The target is an ASCH domain-containing protein from Thermoprotei.

Target sequence: MVLVKKKRLIFKKEYGSAILEGKKTSTIRLTSQLKKGDTVDIIAGKIKIGTATIEDVEVKKLKELTDEDAIMDGFKNREELIRTLKRLYRKKISDNSEVKLIKFKLIGRESENE

Starting minibinder sequence: QEAEEYLAEEREIVEIMKKESKKRGITTEEEVMELALELEDKHPKDFKENGDDPEDLAFVFYDEFIKQ

In silico complex, binder last:
Amino acid sequence: MVLVKKKRLIFKKEYGSAILEGKKTSTIRLTSQLKKGDTVDIIAGKIKIGTATIEDVEVKKLKELTDEDAIMDGFKNREELIRTLKRLYRKKISDNSEVKLIKFKLIGRESENE
Amino acid sequence: QEAEEYLAEEREIVEIMKKESKKRGITTEEEVMELALELEDKHPKDFKENGDDPEDLAFVFYDEFIKQ
């Protein structure tokens, strides 16, 4: 029997509302194994806030991120996104580093019970 | 809590992170992320076979064990 493990995307607590409001519909990760068609639990901080389907996983270089990518990710513009990523990943990321733009669609919400 | 369930599932890697973070005096989110990515580099089978994302681990670990 193959062990089936629950798939998750975990976010900082402060991103939860943007995800629920549809203002953040993507996330950028370096090493994710998620693929188009996967179903994931969306976790913000300590709690599950919903369930999503992975709609697309695009691999691009950090320097190739656009303002449109940033807006989908919940940022004001490319500059804000790149500054945030460079701060978080420090020397693990550079302009030529490949990142995975993971696009997701929320299909269920936990917060509606509260 | 989902964070507690996640941490219980990943007990082995979490214990390694606890030991290393204490040894190194890690106090920031950026340091936790760097450690998680380093551990994924050293132990890629554990992450790939479990479907774990070191970034998810970093966010949970920082929030549960380092942040205040």

All structures and binding effects described here, however plausible, were computed rather than measured.

## Design 1: E9->D, L37->T, E55->W

Together, E9->D, L37->T and E55->W decreased predicted affinity relative to the starting design. Binder E9 had formed a salt bridge with target R8, L37 had rested against target Y89 and K92, and E55 had hydrogen-bonded to target T31, Y89 and the L30 backbone. The variant could not be placed reliably, and no single substitution could be blamed.

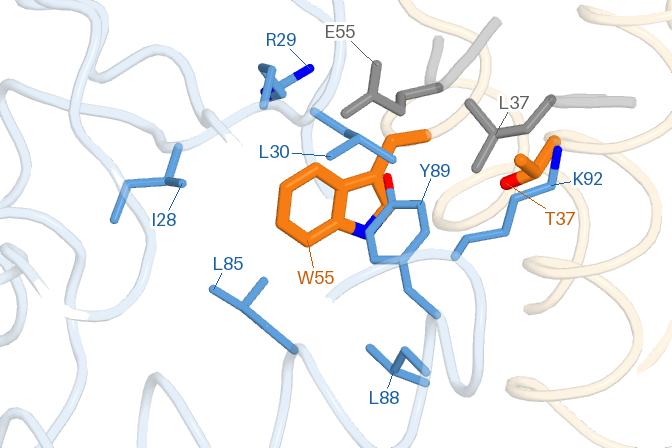
E55->W and L37->T near target R29, L30, Y89 and K92, with old side chains in gray, new ones in orange and target residues in blue. Here and below, any dashes link polar atoms that lie close in one sampled model; the text follows the consensus of the predictions, so the two can differ.

## Design 2: D56->V

D56->V gave a poorer predicted binder. The aspartate had accepted a hydrogen bond from the backbone of target I10 and paired with target R29. Valine still touched I10, but its hydrocarbon side chain could supply neither polar interaction, which probably accounted for the loss.

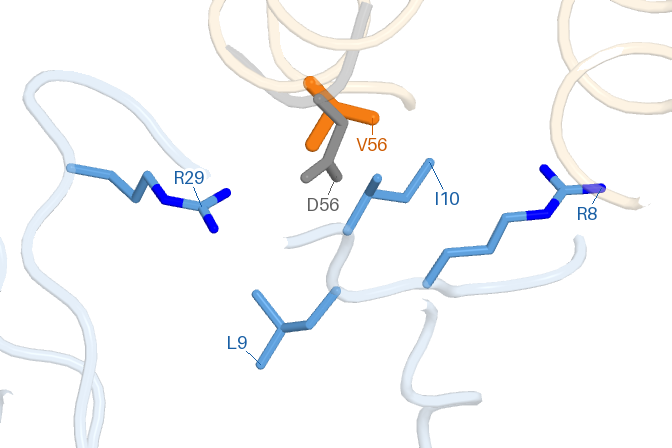
D56->V beside target L9, I10 and R29.

## Design 3: M33->G, D53->L, D63->N

Combining M33->G, D53->L and D63->N brought a large predicted loss. Binder M33 had lain against target L88 and Y89, D53 had paired with target R29, and D63 had only grazed target K46. No dependable pose emerged. Lost packing, lost charge pairing and glycine's tendency to weaken helices could each have contributed.

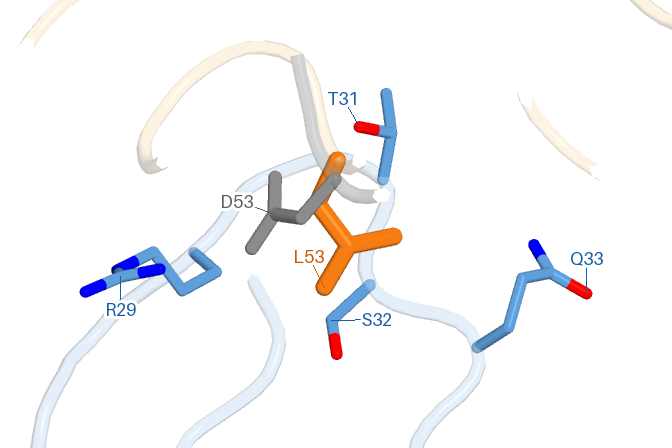
D53->L, overlaid on the earlier pose, near target R29, T31 and Q33.

## Design 4: A3->E, D56->H, D63->G

Predicted affinity decreased with A3->E, D56->H and D63->G. The binder shifted, and H56 lay against target R29, L88 and Y89, hydrogen-bonding to Y89 instead of the I10 backbone. Binder E3 lost alanine's contact with target K46, and G63 made no lasting contact. Removing the aspartate at 56 was a plausible cause, given Design 2, though it was not isolated here.

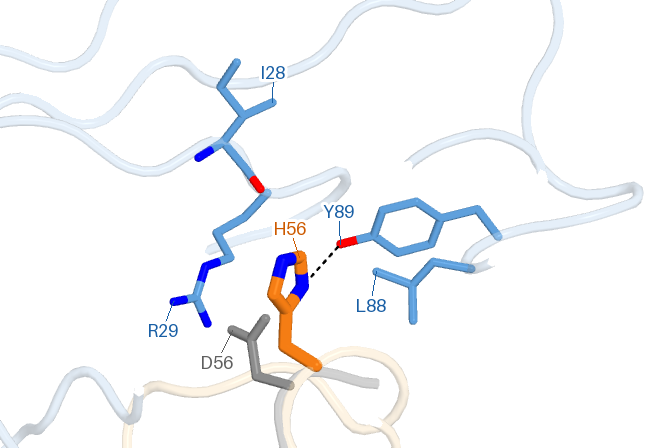
D56->H near target R29, L88 and Y89, with the old binder overlaid on the new pose.

## Design 5: Q1->Y

Q1->Y left predicted affinity essentially unchanged. Glutamine had leaned on target K46, whereas tyrosine only brushed K46 and I47. At the binder's N-terminus, the ring apparently found little surface to bury.

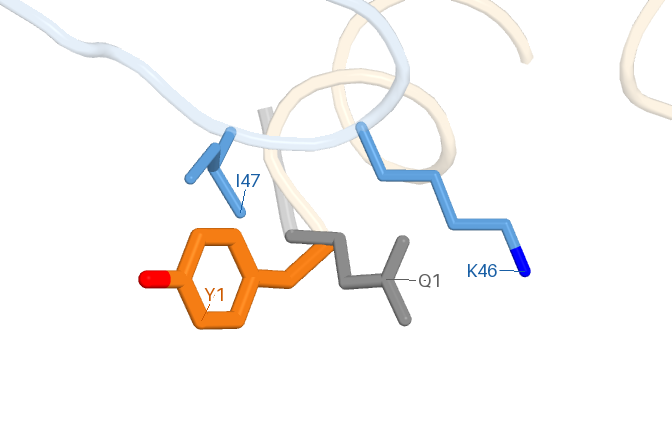
Q1->Y beside target K46 and I47.

## Design 6: E64->R

The charge reversal E64->R produced neither a predicted gain nor a loss. Glutamate in the binder's fourth helix had formed a salt bridge with target K46, while arginine found no steady partner. That bridge seemed dispensable, as surface ion pairs competing with water often are.

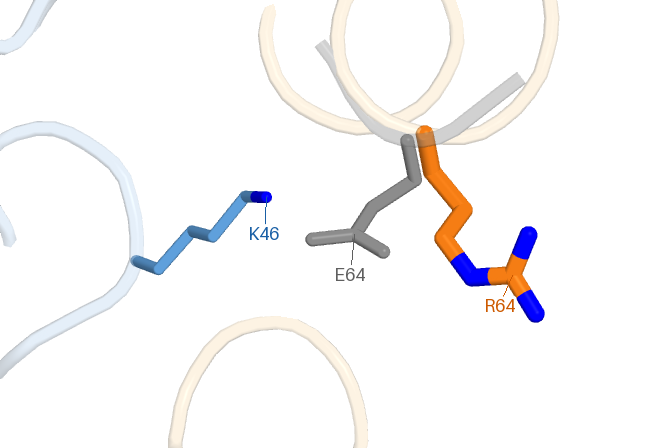
E64->R near target K46.

## Design 7: E55->F

By the model, the E55->F design was about as likely to bind as the running best. Phenylalanine gave up the hydrogen bonds to target L30, T31 and Y89 and settled against R29 and L88. Nonpolar packing, along with a new hydrogen bond from binder E40 to target T31, may have compensated.

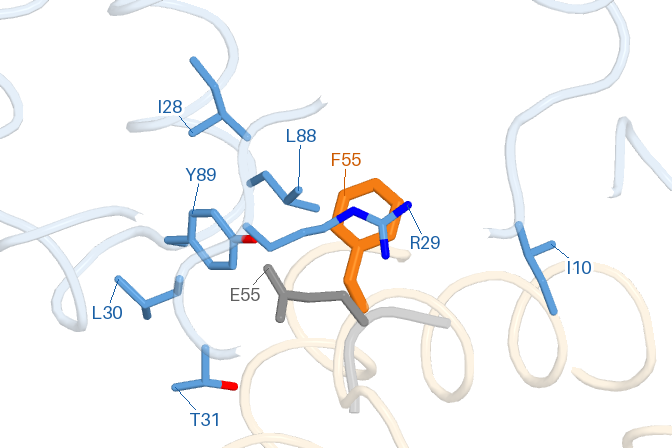
E55->F among target R29, L30, T31, L88 and Y89.

## Design 8: Q1->V

Q1->V was expected to have little effect on affinity. Valine lost the contact with target K46, and elsewhere the salt bridge from binder E9 to target R8 disappeared. Neither interaction appeared essential.

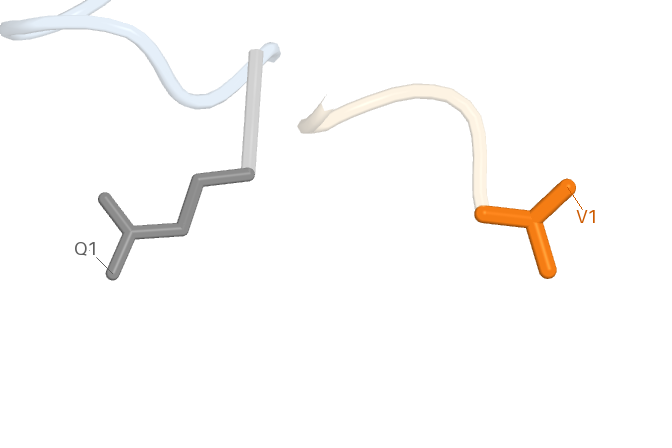
Q1->V, with the old binder overlaid on the new pose and no target residue near enough to draw.

## Design 9: A3->D, E29->L, F59->Q

A3->D, E29->L and F59->Q made a much poorer predicted binder. Binder A3 had touched target K46, E29 had paired with target K12, and F59 had covered target I10, K12 and L88. Removing both a complementary charge and a hydrophobic side chain may have been costly, but the variant had no reliable pose, and the three effects could not be separated.

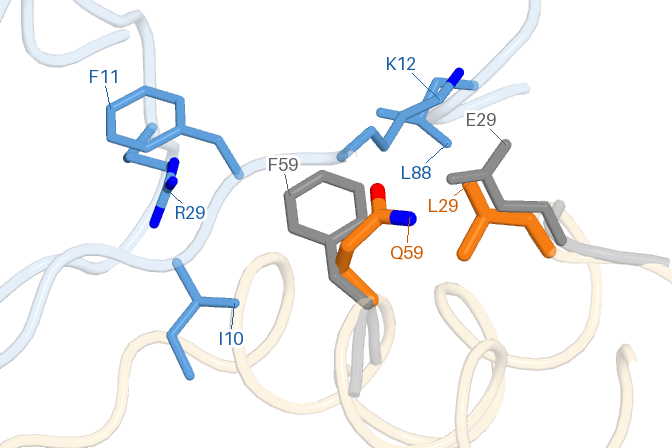
F59->Q and E29->L, overlaid on the earlier pose, near target I10, K12 and L88.

## Design 10: F59->I

With F59->I, predicted affinity increased greatly, and this design replaced the start as the running best. From the fourth helix, isoleucine kept the contacts with target I10 and K12 and exchanged L88 for F11. Its compact, branched side chain probably fitted the strand bearing I10 and F11 better than the flat ring had. Farther away, binder Q1 gained a backbone-to-backbone hydrogen bond with target K46.

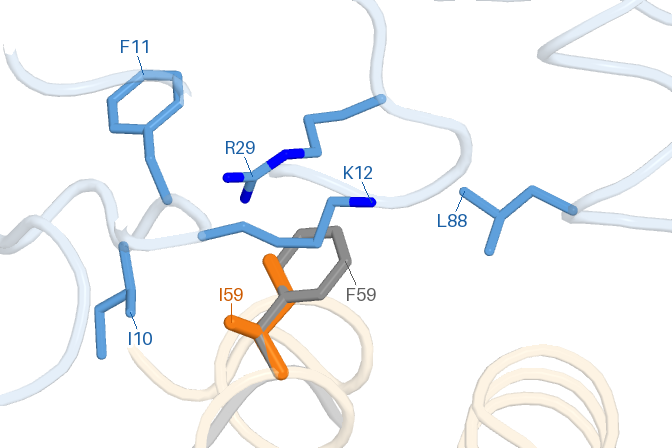
F59->I beside target I10, F11, K12 and L88.

## Design 11: M33->K

Added to the new running best, M33->K was expected to reduce affinity. Methionine in the second helix had spanned target L88 and Y89, but lysine retained only Y89. A charged amine was presumably ill suited to this hydrophobic patch, which lay amid basic target residues.

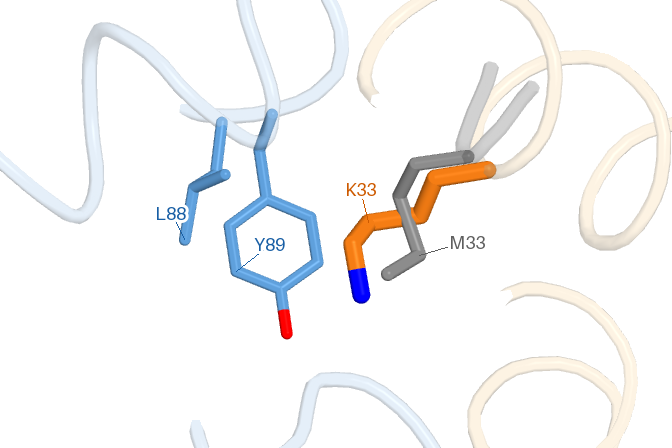
M33->K beside target L88 and Y89.

## Design 12: E64->Y

Predicted affinity held steady after E64->Y. Tyrosine lay against target K46 in place of the salt bridge. As in Design 6, this position did not seem to need a negative charge.

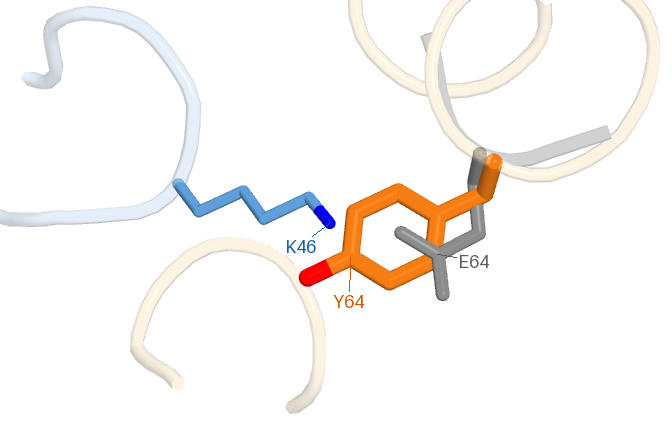
E64->Y beside target K46.

## Design 13: D56->Y

D56->Y led to a predicted loss. The binder adopted a different pose, with tyrosine against target R29, L88 and Y89. Like valine and histidine, it lacked both the hydrogen bond to the target I10 backbone and the salt bridge with R29, suggesting that the small carboxylate served as an anchor.

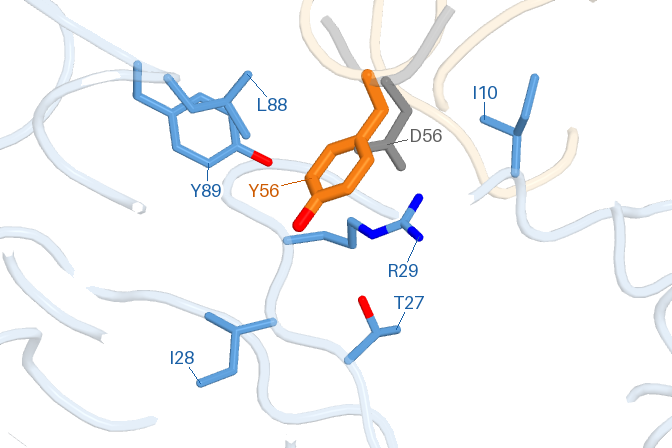
D56->Y near target I10, R29, L88 and Y89, with the old binder overlaid on the new pose.

## Design 14: Q1->N, E10->N, D41->E

Q1->N, E10->N and D41->E yielded a better predicted binder, and all three were carried forward. Binder E41 formed a salt bridge with target K92, which the shorter aspartate had not held in the running best. Binder N1 touched target K46 without the earlier backbone hydrogen bond, and position 10 had no steady contact before or after. Glutamate's longer reach was a possible explanation, but it was never tested alone.

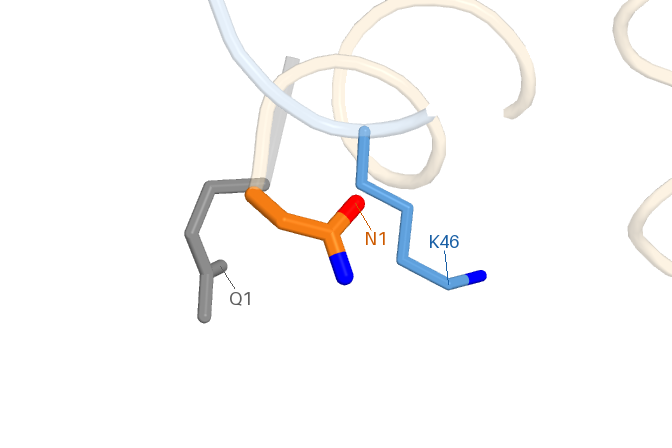
Q1->N beside target K46.

## Design 15: Y6->F

Y6->F made no appreciable difference to predicted affinity. Both rings extended from the first helix onto target R8 and I10, so the hydroxyl apparently added little.

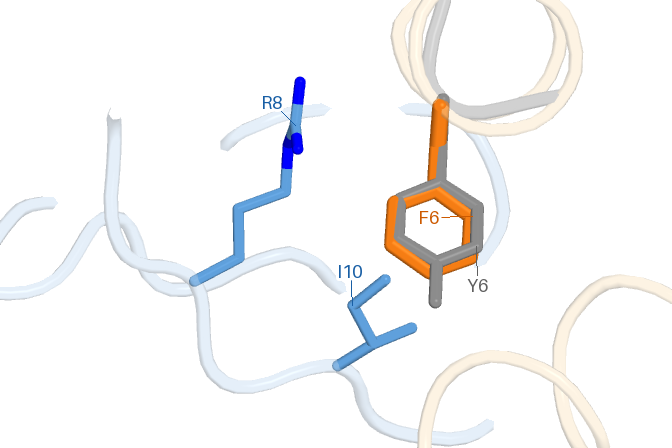
Y6->F beside target R8 and I10.

## Design 16: D52->I

D52->I brought a predicted gain and became part of the running best. The aspartate in this binder loop had lacked a steady partner, and isoleucine only skimmed target Q33, so direct contacts did not explain the result. Nearby adjustments may have mattered: the binder F47 backbone gained a hydrogen bond to target Q33, and binder E55 paired with target R29 while losing its bond to the L30 backbone.

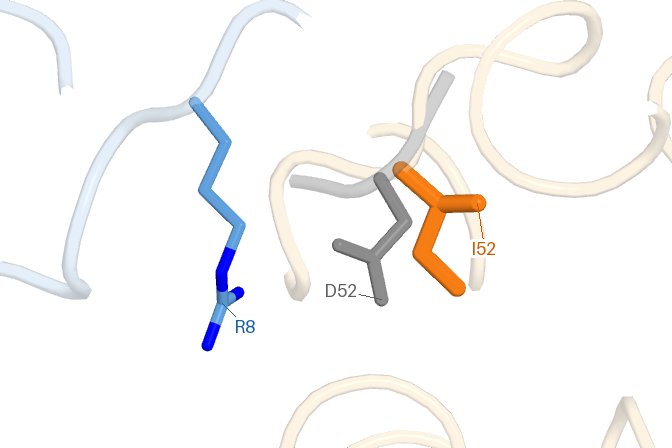
D52->I with target R8.

## Design 17: T28->K

The T28->K design was a comparable predicted binder. Threonine, in a binder loop, had only just reached target R90, and lysine made no persistent contact. The position was probably too peripheral for the added charge to matter.

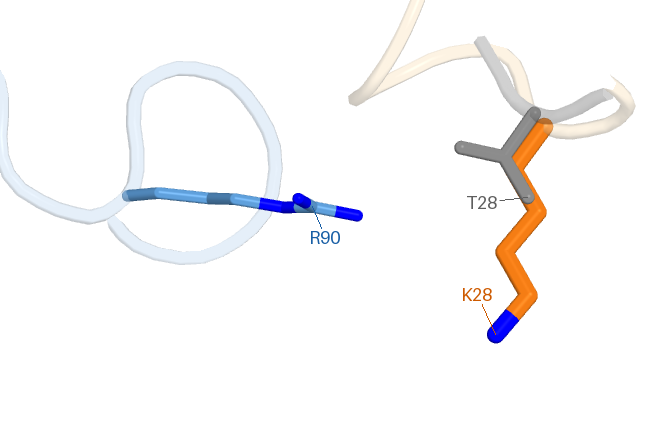
T28->K near target R90.

## Design 18: E55->D

After E55->D, predicted affinity stayed about the same. The shorter acid lost the salt bridge with target R29 but still touched it and kept the hydrogen bond to target Y89. Together with Design 7, this suggested that position 55 was more forgiving than its neighbor at 56.

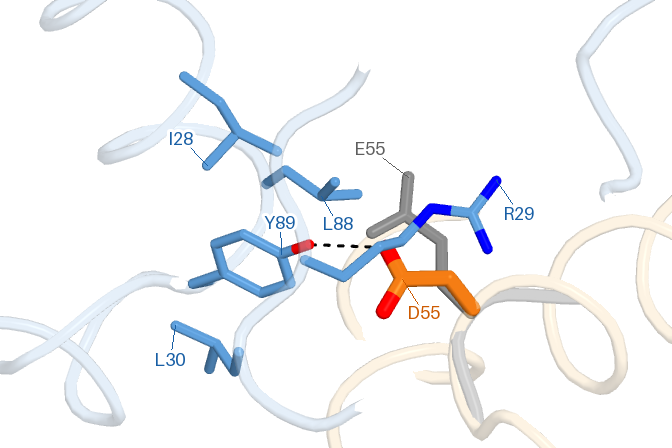
E55->D near target R29, L30 and Y89.

## The overall best and the target's preferences

Design 16 was the best overall and a far better predicted binder than the start. It carried Q1->N, E10->N, D41->E, D52->I and F59->I.

Final sequence: NEAEEYLAENREIVEIMKKESKKRGITTEEEVMELALELEEKHPKDFKENGIDPEDLAIVFYDEFIKQ

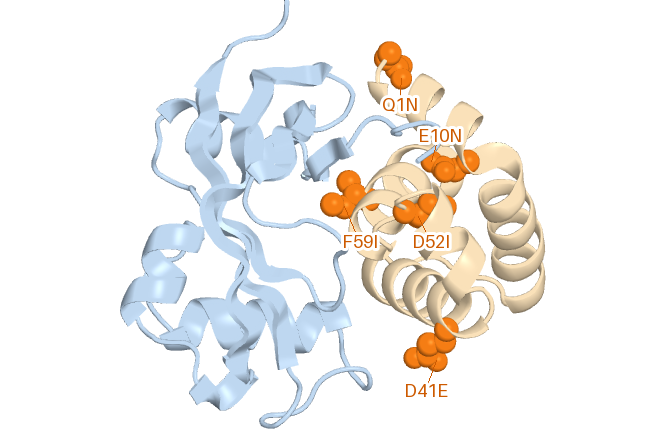
The final complex, with the target in pale blue, the binder in pale orange and the side chains that differ from the start as orange spheres.

The predictions favored an interface built around binder positions 56, 59 and 33. Aspartate at 56 linked the target I10 backbone and R29, branched hydrophobic isoleucine at 59 fitted against target I10 and F11, and nonpolar methionine at 33 covered target L88 and Y89.

Around this center, binder acids met a basic target surface, with E29, E41 and D53 pairing with target K12, K92 and R29, respectively, although their individual contributions were not isolated. Isoleucine was preferred to aspartate at binder position 52, while positions 1, 6, 28, 55 and 64 tolerated the single substitutions tried. The predictions argued against replacing D56 or placing lysine at 33, and most strongly against the combinations that removed a central hydrophobic side chain together with a salt-bridging acid.